Our target is YbgC, a bacterial acyl-CoA thioesterase, and its sequence is: MEKIHVYERDAYYYETDKMSVVHHSNYIRWFEEARVNFMKKVGYPYDFMESQGIMMPVLSAQCSYKNSVHFGDTVLIYASISKFNGFKMEVQYKICDKKTGELRATGSTTHCFTDMSMKPLRIKKNHPEIFKIFDEVSPTELF

The site is an exposed strand edge flanked by a helix and several loops. Against it we start with this 81-residue minibinder: GDDDNTLRIKRFLMRLELDGDEYFLRIEIDSFRGKERIEISLTEEGKPEPFTLEEIVRLFRENPKMLREAISYFAFIYKYD

Structure prediction before any mutation:
Amino acid sequence: MEKIHVYERDAYYYETDKMSVVHHSNYIRWFEEARVNFMKKVGYPYDFMESQGIMMPVLSAQCSYKNSVHFGDTVLIYASISKFNGFKMEVQYKICDKKTGELRATGSTTHCFTDMSMKPLRIKKNHPEIFKIFDEVSPTELF
Amino acid sequence: GDDDNTLRIKRFLMRLELDGDEYFLRIEIDSFRGKERIEISLTEEGKPEPFTLEEIVRLFRENPKMLREAISYFAFIYKYD
Repeated sequence: MEKIHVYERDAYYYETDKMSVVHHSNYIRWFEEARVNFMKKVGYPYDFMESQGIMMPVLSAQCSYKNSVHFGDTVLIYASISKFNGFKMEVQYKICDKKTGELRATGSTTHCFTDMSMKPLRIKKNHPEIFKIFDEVSPTELF
Repeated sequence: GDDDNTLRIKRFLMRLELDGDEYFLRIEIDSFRGKERIEISLTEEGKPEPFTLEEIVRLFRENPKMLREAISYFAFIYKYD
């Protein structure tokens, strides 16, 4: 099963400032888009997880800005699970310009697993089939 | 790496209960280029309007057990980082 998934999107006008530079807050939203895409590609989209009584709240996020993205650029956003133990998960991200391959940003998010009442879950015990898939796609080296 | 050019966000999400009613507390702490920002929100399940900061302070002051529960829940979630 593929461990690194790519998500492609354009930088839109409403995401930029007066100098056509993408505002830094949008990169975290782009990480979310890439993570949603990752979850779908591995067969466990967020709506399915919630139908199984599993939520995955974000505990932390980090973005290191290397080179600005501008209106009209197309980016490739790579996502992979870097740590997973059935209680917590870390996802790593890399944003590159599609045309040049230039690195735009790196980042990570951390998550826990909870029930629909935000109480912690241990996926290995409660959802062993889901645990197996996430364990198989992690850990990997994005860098 | 360029640590000055790194945005860091920590988010604390918890469910709290008081007298059969459910509340959702969110605390978000951001740091970027030497600036820190803290955002606190509290909502009651089934009601769209979030509490004001004054209301949050009053609620916890009047219900110290609820505050202790919130602290314990944070410690449990983040204890095994």

The binder's first strand pairs with the target's, through backbone hydrogen bonds running from L59 to Y65 of the target. Its second strand and second helix add side-chain packing. Nothing here is measured: structures and outcomes alike are computed. Each round changes the best design so far, which we call the baseline.

In the first round, I9T and Y78H lower predicted binding. Binder I9 had paired backbones with target A61, while binder Y78 had no steady partner. The variant finds no reliable placement. A polar threonine may suit the paired strand poorly, but the changes come together, so we keep the starting design without assigning blame.

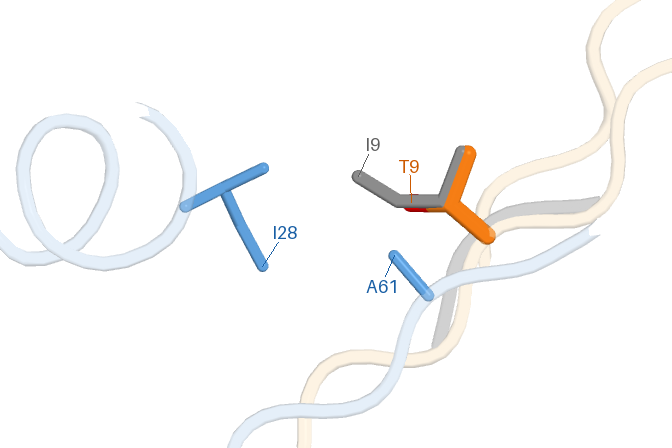
I9T near target I28 and A61, with the old side chain gray, the new one orange and the target's residues blue. Each close-up shows one of several predicted models, with close polar atoms joined by dashes; the discussion ignores those that don't recur across predictions.

Probably, T6I, I9W and K10Y leave the binder holding the target about as tightly, by prediction. Tryptophan keeps the backbone bond to target A61 and spreads over V58, S60 and A61, while tyrosine rests on target S60. Isoleucine, lacking a hydroxyl, loses the hydrogen bond to target S64, and binder N5 loses one to target Y65. Gains and losses may cancel, and the baseline stays.

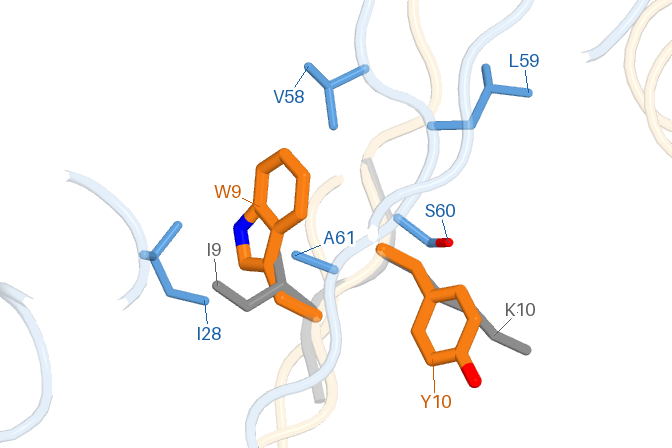
I9W and K10Y beside target I28, V58, L59, S60 and A61.

After L7M, R8E and F32L, predicted binding is sharply reduced. Binder L7 had lain against target I28 and Y65, and binder F32 against target H24 and Y65, with binder R8 only grazing the surface. No dependable pose remains. Losing the aromatic ring from this cluster is one plausible cause.

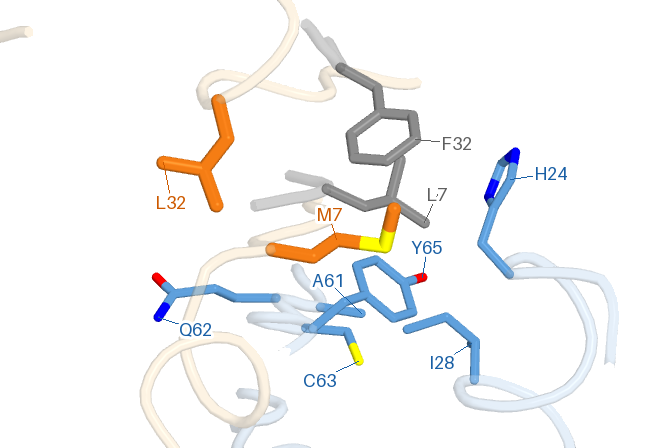
L7M and F32L, laid onto the earlier pose, near target H24, I28, C63 and Y65.

Next we evaluate N5L, T6H and I9N, and the result is a far looser predicted binder. These positions had hydrogen-bonded to target Y65, S64 and A61, respectively, and now the model cannot settle on a placement. As in round one, position 9 turns polar, which may hinder the strand pairing, though the other changes could matter too.

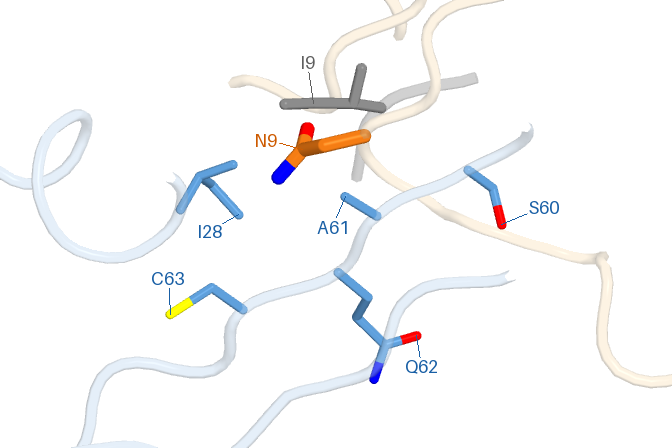
I9N, laid onto the earlier pose, near target I28 and S60 through C63.

With K10N, R11Y and Y73Q in place, predicted binding is stronger. Binder R11 had offered a backbone bond to target L59. Tyrosine keeps it and lays a ring across target V58, L59 and S60, a largely nonpolar patch that plausibly suits it better than a charge. Binder N10 stays marginal, and position 73 gives up target P120. All three changes enter the baseline.

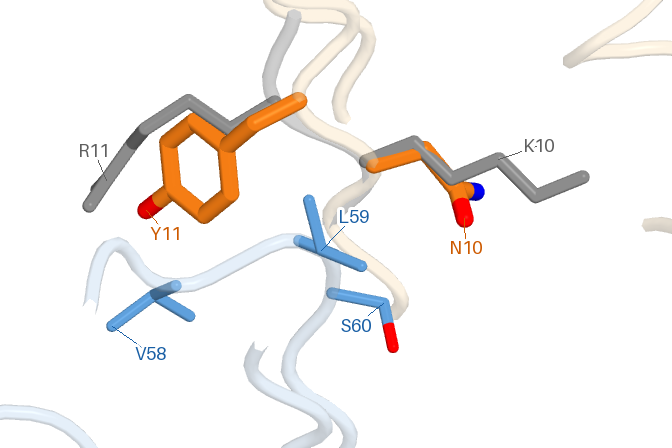
R11Y and K10N beside target V58, L59 and S60.

Following L13P and I77L, the target should be bound about as well as by the baseline, the model says. Proline keeps leucine's contact with target M118 but loses P57. Binder L77 reaches target L59, where isoleucine had no steady hold in this baseline. It looks like an even trade, and we keep neither.

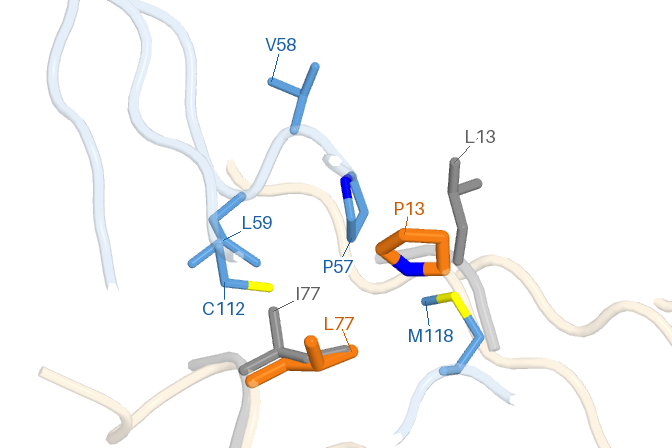
L13P and I77L near target P57, L59 and M118, with the old binder laid onto the new pose.

Here R15I and D30E lower predicted binding. Isoleucine removes a positive charge near target K119 and nestles against target S117 and M118, which sounds helpful. Binder position 30 makes no steady contact either way. Elsewhere, binder I9 leaves the side of target A61 and binder F24 leaves target M118, so the local contacts alone don't explain the result.

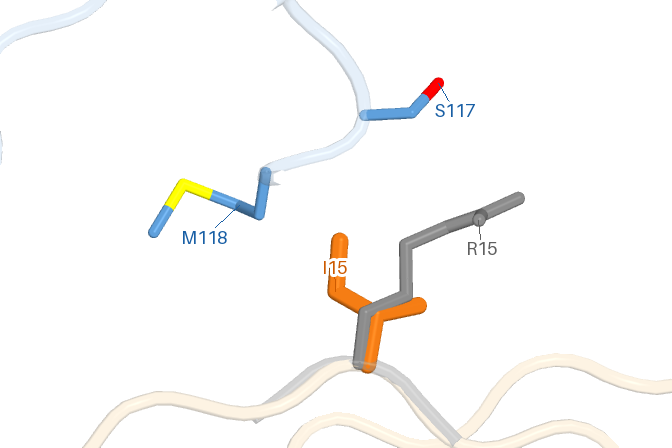
R15I beside target S117 and M118, with the old binder laid onto the new pose.

K65D and Y78H probably leave predicted binding where it was. Both sit in the binder's second helix, and neither holds the target steadily before or after. Even a charge reversal seems tolerable away from the interface. The baseline stands.

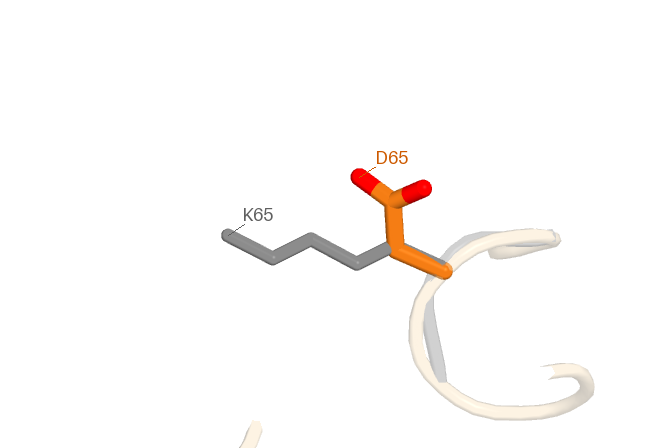
K65D, with the old binder laid onto the new pose and no target residue close enough to draw.

After E22S and F32Q, modelled binding is reduced. Binder position 22 stays clear of the target, but glutamine only brushes target H24 and Y65, where phenylalanine had rested firmly. Binder N5, T6 and I9 also lose contacts along the target strand. The ring may therefore brace that end of the pairing.

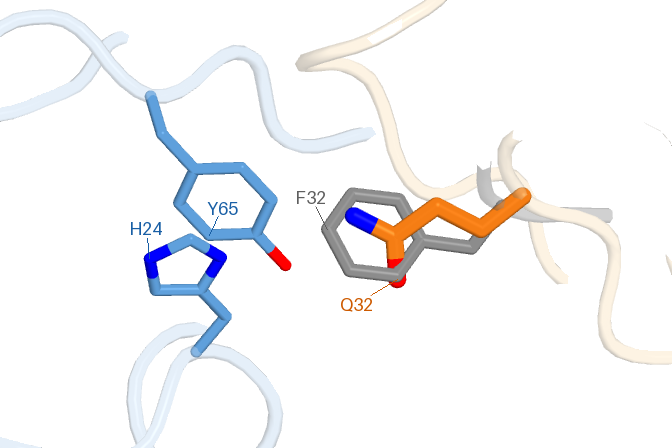
F32Q beside target H24 and Y65.

Now we evaluate L13P, M14A and Y78H, and obtain a tighter predicted binder. Proline again keeps target M118, binder A14 has no steady contact, and binder H78 now leans on target L59. Binder R15 gains a backbone partner in target M116, while binder F76 and I77 settle against target P120 and L59. Proline and histidine each appeared in a neutral round, so the gain may need alanine or the combination. We carry all three forward.

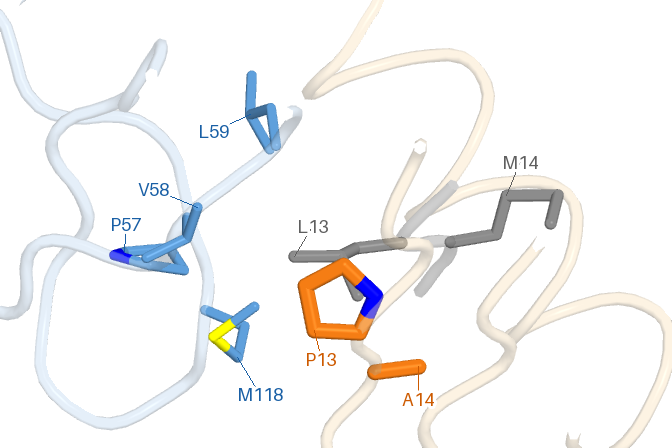
L13P and M14A near target P57, V58, L59 and M118.

With L7M, R15E and Q73F in place, predicted binding is much weaker, and no trustworthy pose emerges. Binder L7 had covered target I28 and Y65, and binder Q73 had skimmed target M118. Glutamate cannot donate a side-chain hydrogen bond to the backbone of target M116 as arginine can, but we cannot single it out.

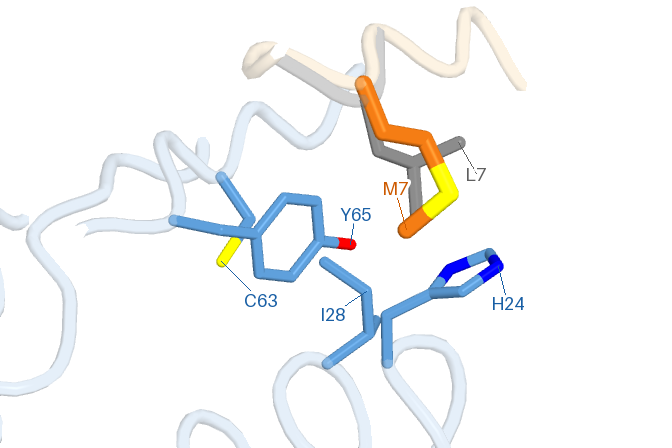
L7M near target H24, I28, C63 and Y65.

Following T6N and R15P, the target is expected to be bound far worse, again without a reliable placement. Binder T6 had touched target Q62 and hydrogen-bonded to S64, and binder R15 had bonded to target M116. Asparagine favors strands less than threonine, and proline lacks a backbone NH, so either might disturb the binder's first strand.

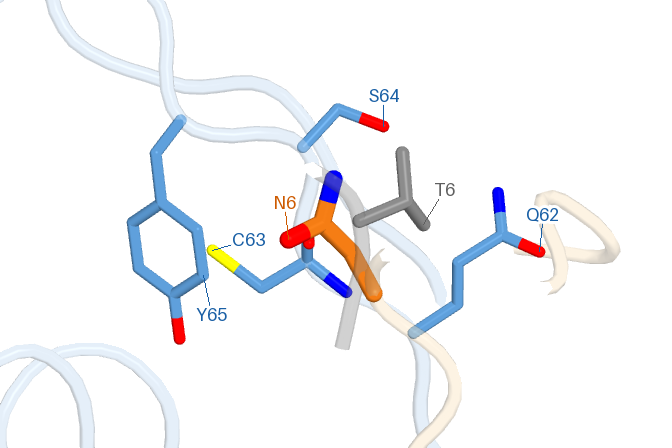
T6N, laid onto the earlier pose, beside target Q62 through Y65.

Here R15I and K79Y raise predicted binding. Isoleucine trades the bond to target M116 for hydrophobic contact with target M55 and M118. Binder Y79 only grazes target K88, but its neighbors engage: binder H78 bonds to target K88, and binder Y80 to target R122. R15I also featured in an earlier loss, so its surroundings or companion change evidently matter. Both changes join the baseline.

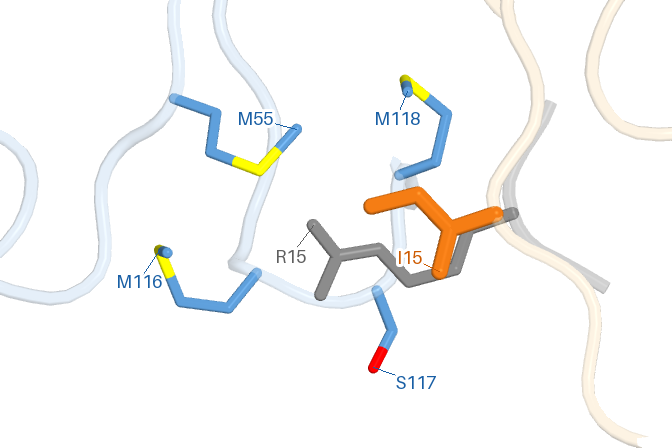
R15I among target M55, M116, S117 and M118.

N5G, Y11V and Q73F probably leave the binder gripping far less tightly, according to the model. Glycine loses the hydrogen bonds to target Y65. Valine still pairs with target L59 but cannot cover V58, S60 and A61 as tyrosine did. Phenylalanine simply keeps the contact with target M118. Weakening both ends of the pairing is a likely explanation.

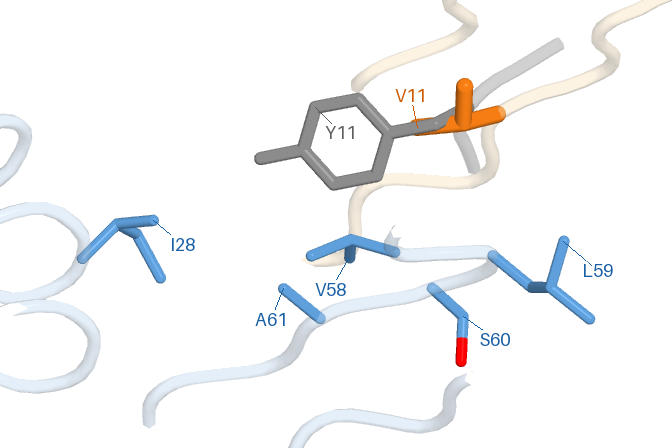
Y11V near target V58, L59, S60 and A61.

After Y11L, I77L and Y80H, predicted binding is reduced. Binder L11 holds target V58 and L59 but misses S60 and A61, while binder L77 keeps isoleucine's partners. Binder Y80 had lain against target F87, P120 and R122, with hydrogen bonds to K88 and R122; the smaller histidine merely brushes K88. The lost tyrosines are the natural suspects.

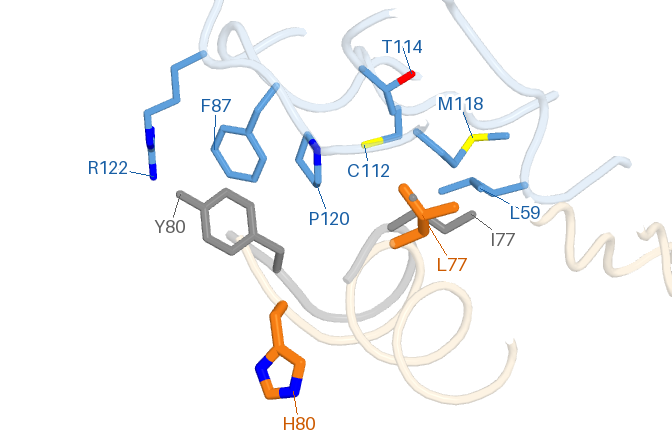
I77L and Y80H near target L59, F87, C112, P120 and R122.

We next evaluate Y11W and F32H, which give a far looser predicted binder with no settled pose. Tryptophan may be too bulky where tyrosine fitted along target V58 through A61. Histidine is aromatic, but perhaps too polar to replace phenylalanine against target H24 and Y65. Either could be responsible.

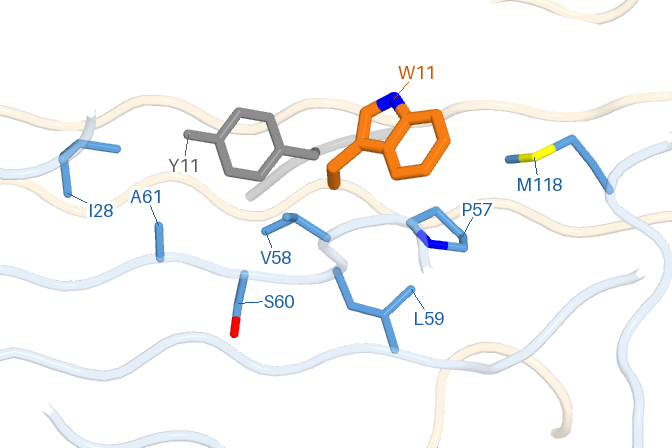
Y11W near target P57 through A61, I28 and M118.

With E22K, N63H, F76L and I77L in place, predicted binding is stronger. Binder positions 22 and 63 have no steady partners. Binder L76 keeps target P120, while binder L77 shifts from target L59 toward P120, retaining C112, M118 and its backbone bond to K88. The leucines may fit this nonpolar patch more comfortably, though the contacts don't settle it. All four changes are kept.

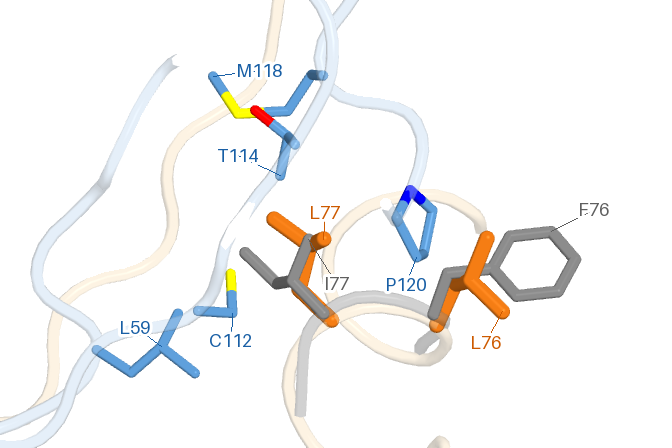
I77L and F76L near target L59, C112, M118 and P120.

Following L7M, R8L and I9V, the target is predicted to be bound about as well as by the baseline. Methionine keeps leucine's partners and adds target H24, and binder L8 rests on target Q62. The shorter valine loses target I28 but still pairs with A61. Methionine can evidently be tolerated here, which suggests it was not the sole cause of the earlier losses. The baseline stays.

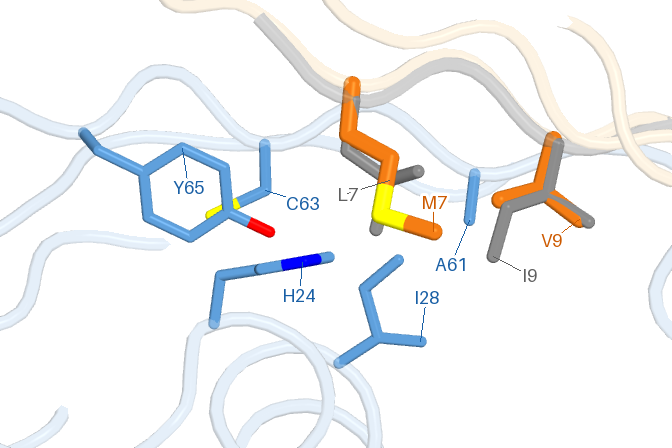
L7M and I9V near target H24, I28, A61, C63 and Y65.

The best design is thus the one from round seventeen, which also carries the changes from rounds five, ten and thirteen. It is predicted to bind far better than the start, with a confidently modelled interface, and its sequence is: GDDDNTLRINYFPAILELDGDKYFLRIEIDSFRGKERIEISLTEEGKPEPFTLEEIVRLFREHPKMLREAISQFALLHYYD

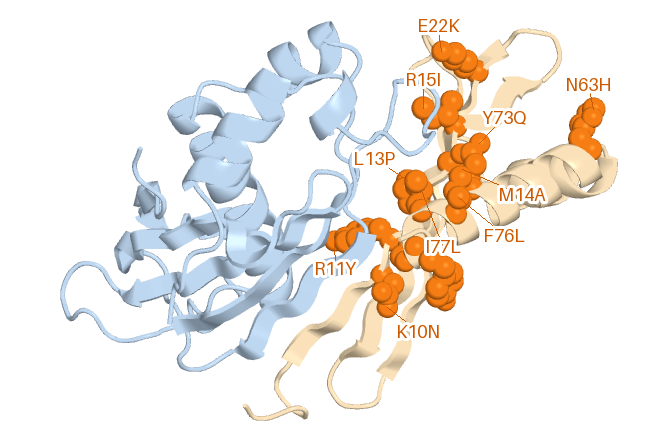
The final complex, with the target pale blue, the binder pale orange and side chains that differ from the start as orange spheres.

So what does this target want? The predictions favor a binder strand that pairs with target L59, A61, C63 and Y65, through binder positions 11, 9, 7 and 5. They favor keeping asparagine at 5 and threonine at 6 for hydrogen bonding, hydrophobic side chains at 7 and 9 near target I28, tyrosine at 11 over target V58 through S60, and phenylalanine at 32 against target H24 and Y65.

Beyond the pairing, they favor nonpolar residues at binder positions 13, 15, 76 and 77 around target M55, C112, M118 and P120, with histidine at 78 on target L59 and tyrosine at 80 by target F87 and R122. They disfavor polar residues at 9, glutamate or proline at 15, and replacing the rings at 11, 32 and 80. Since every round combines changes, these preferences remain inferences.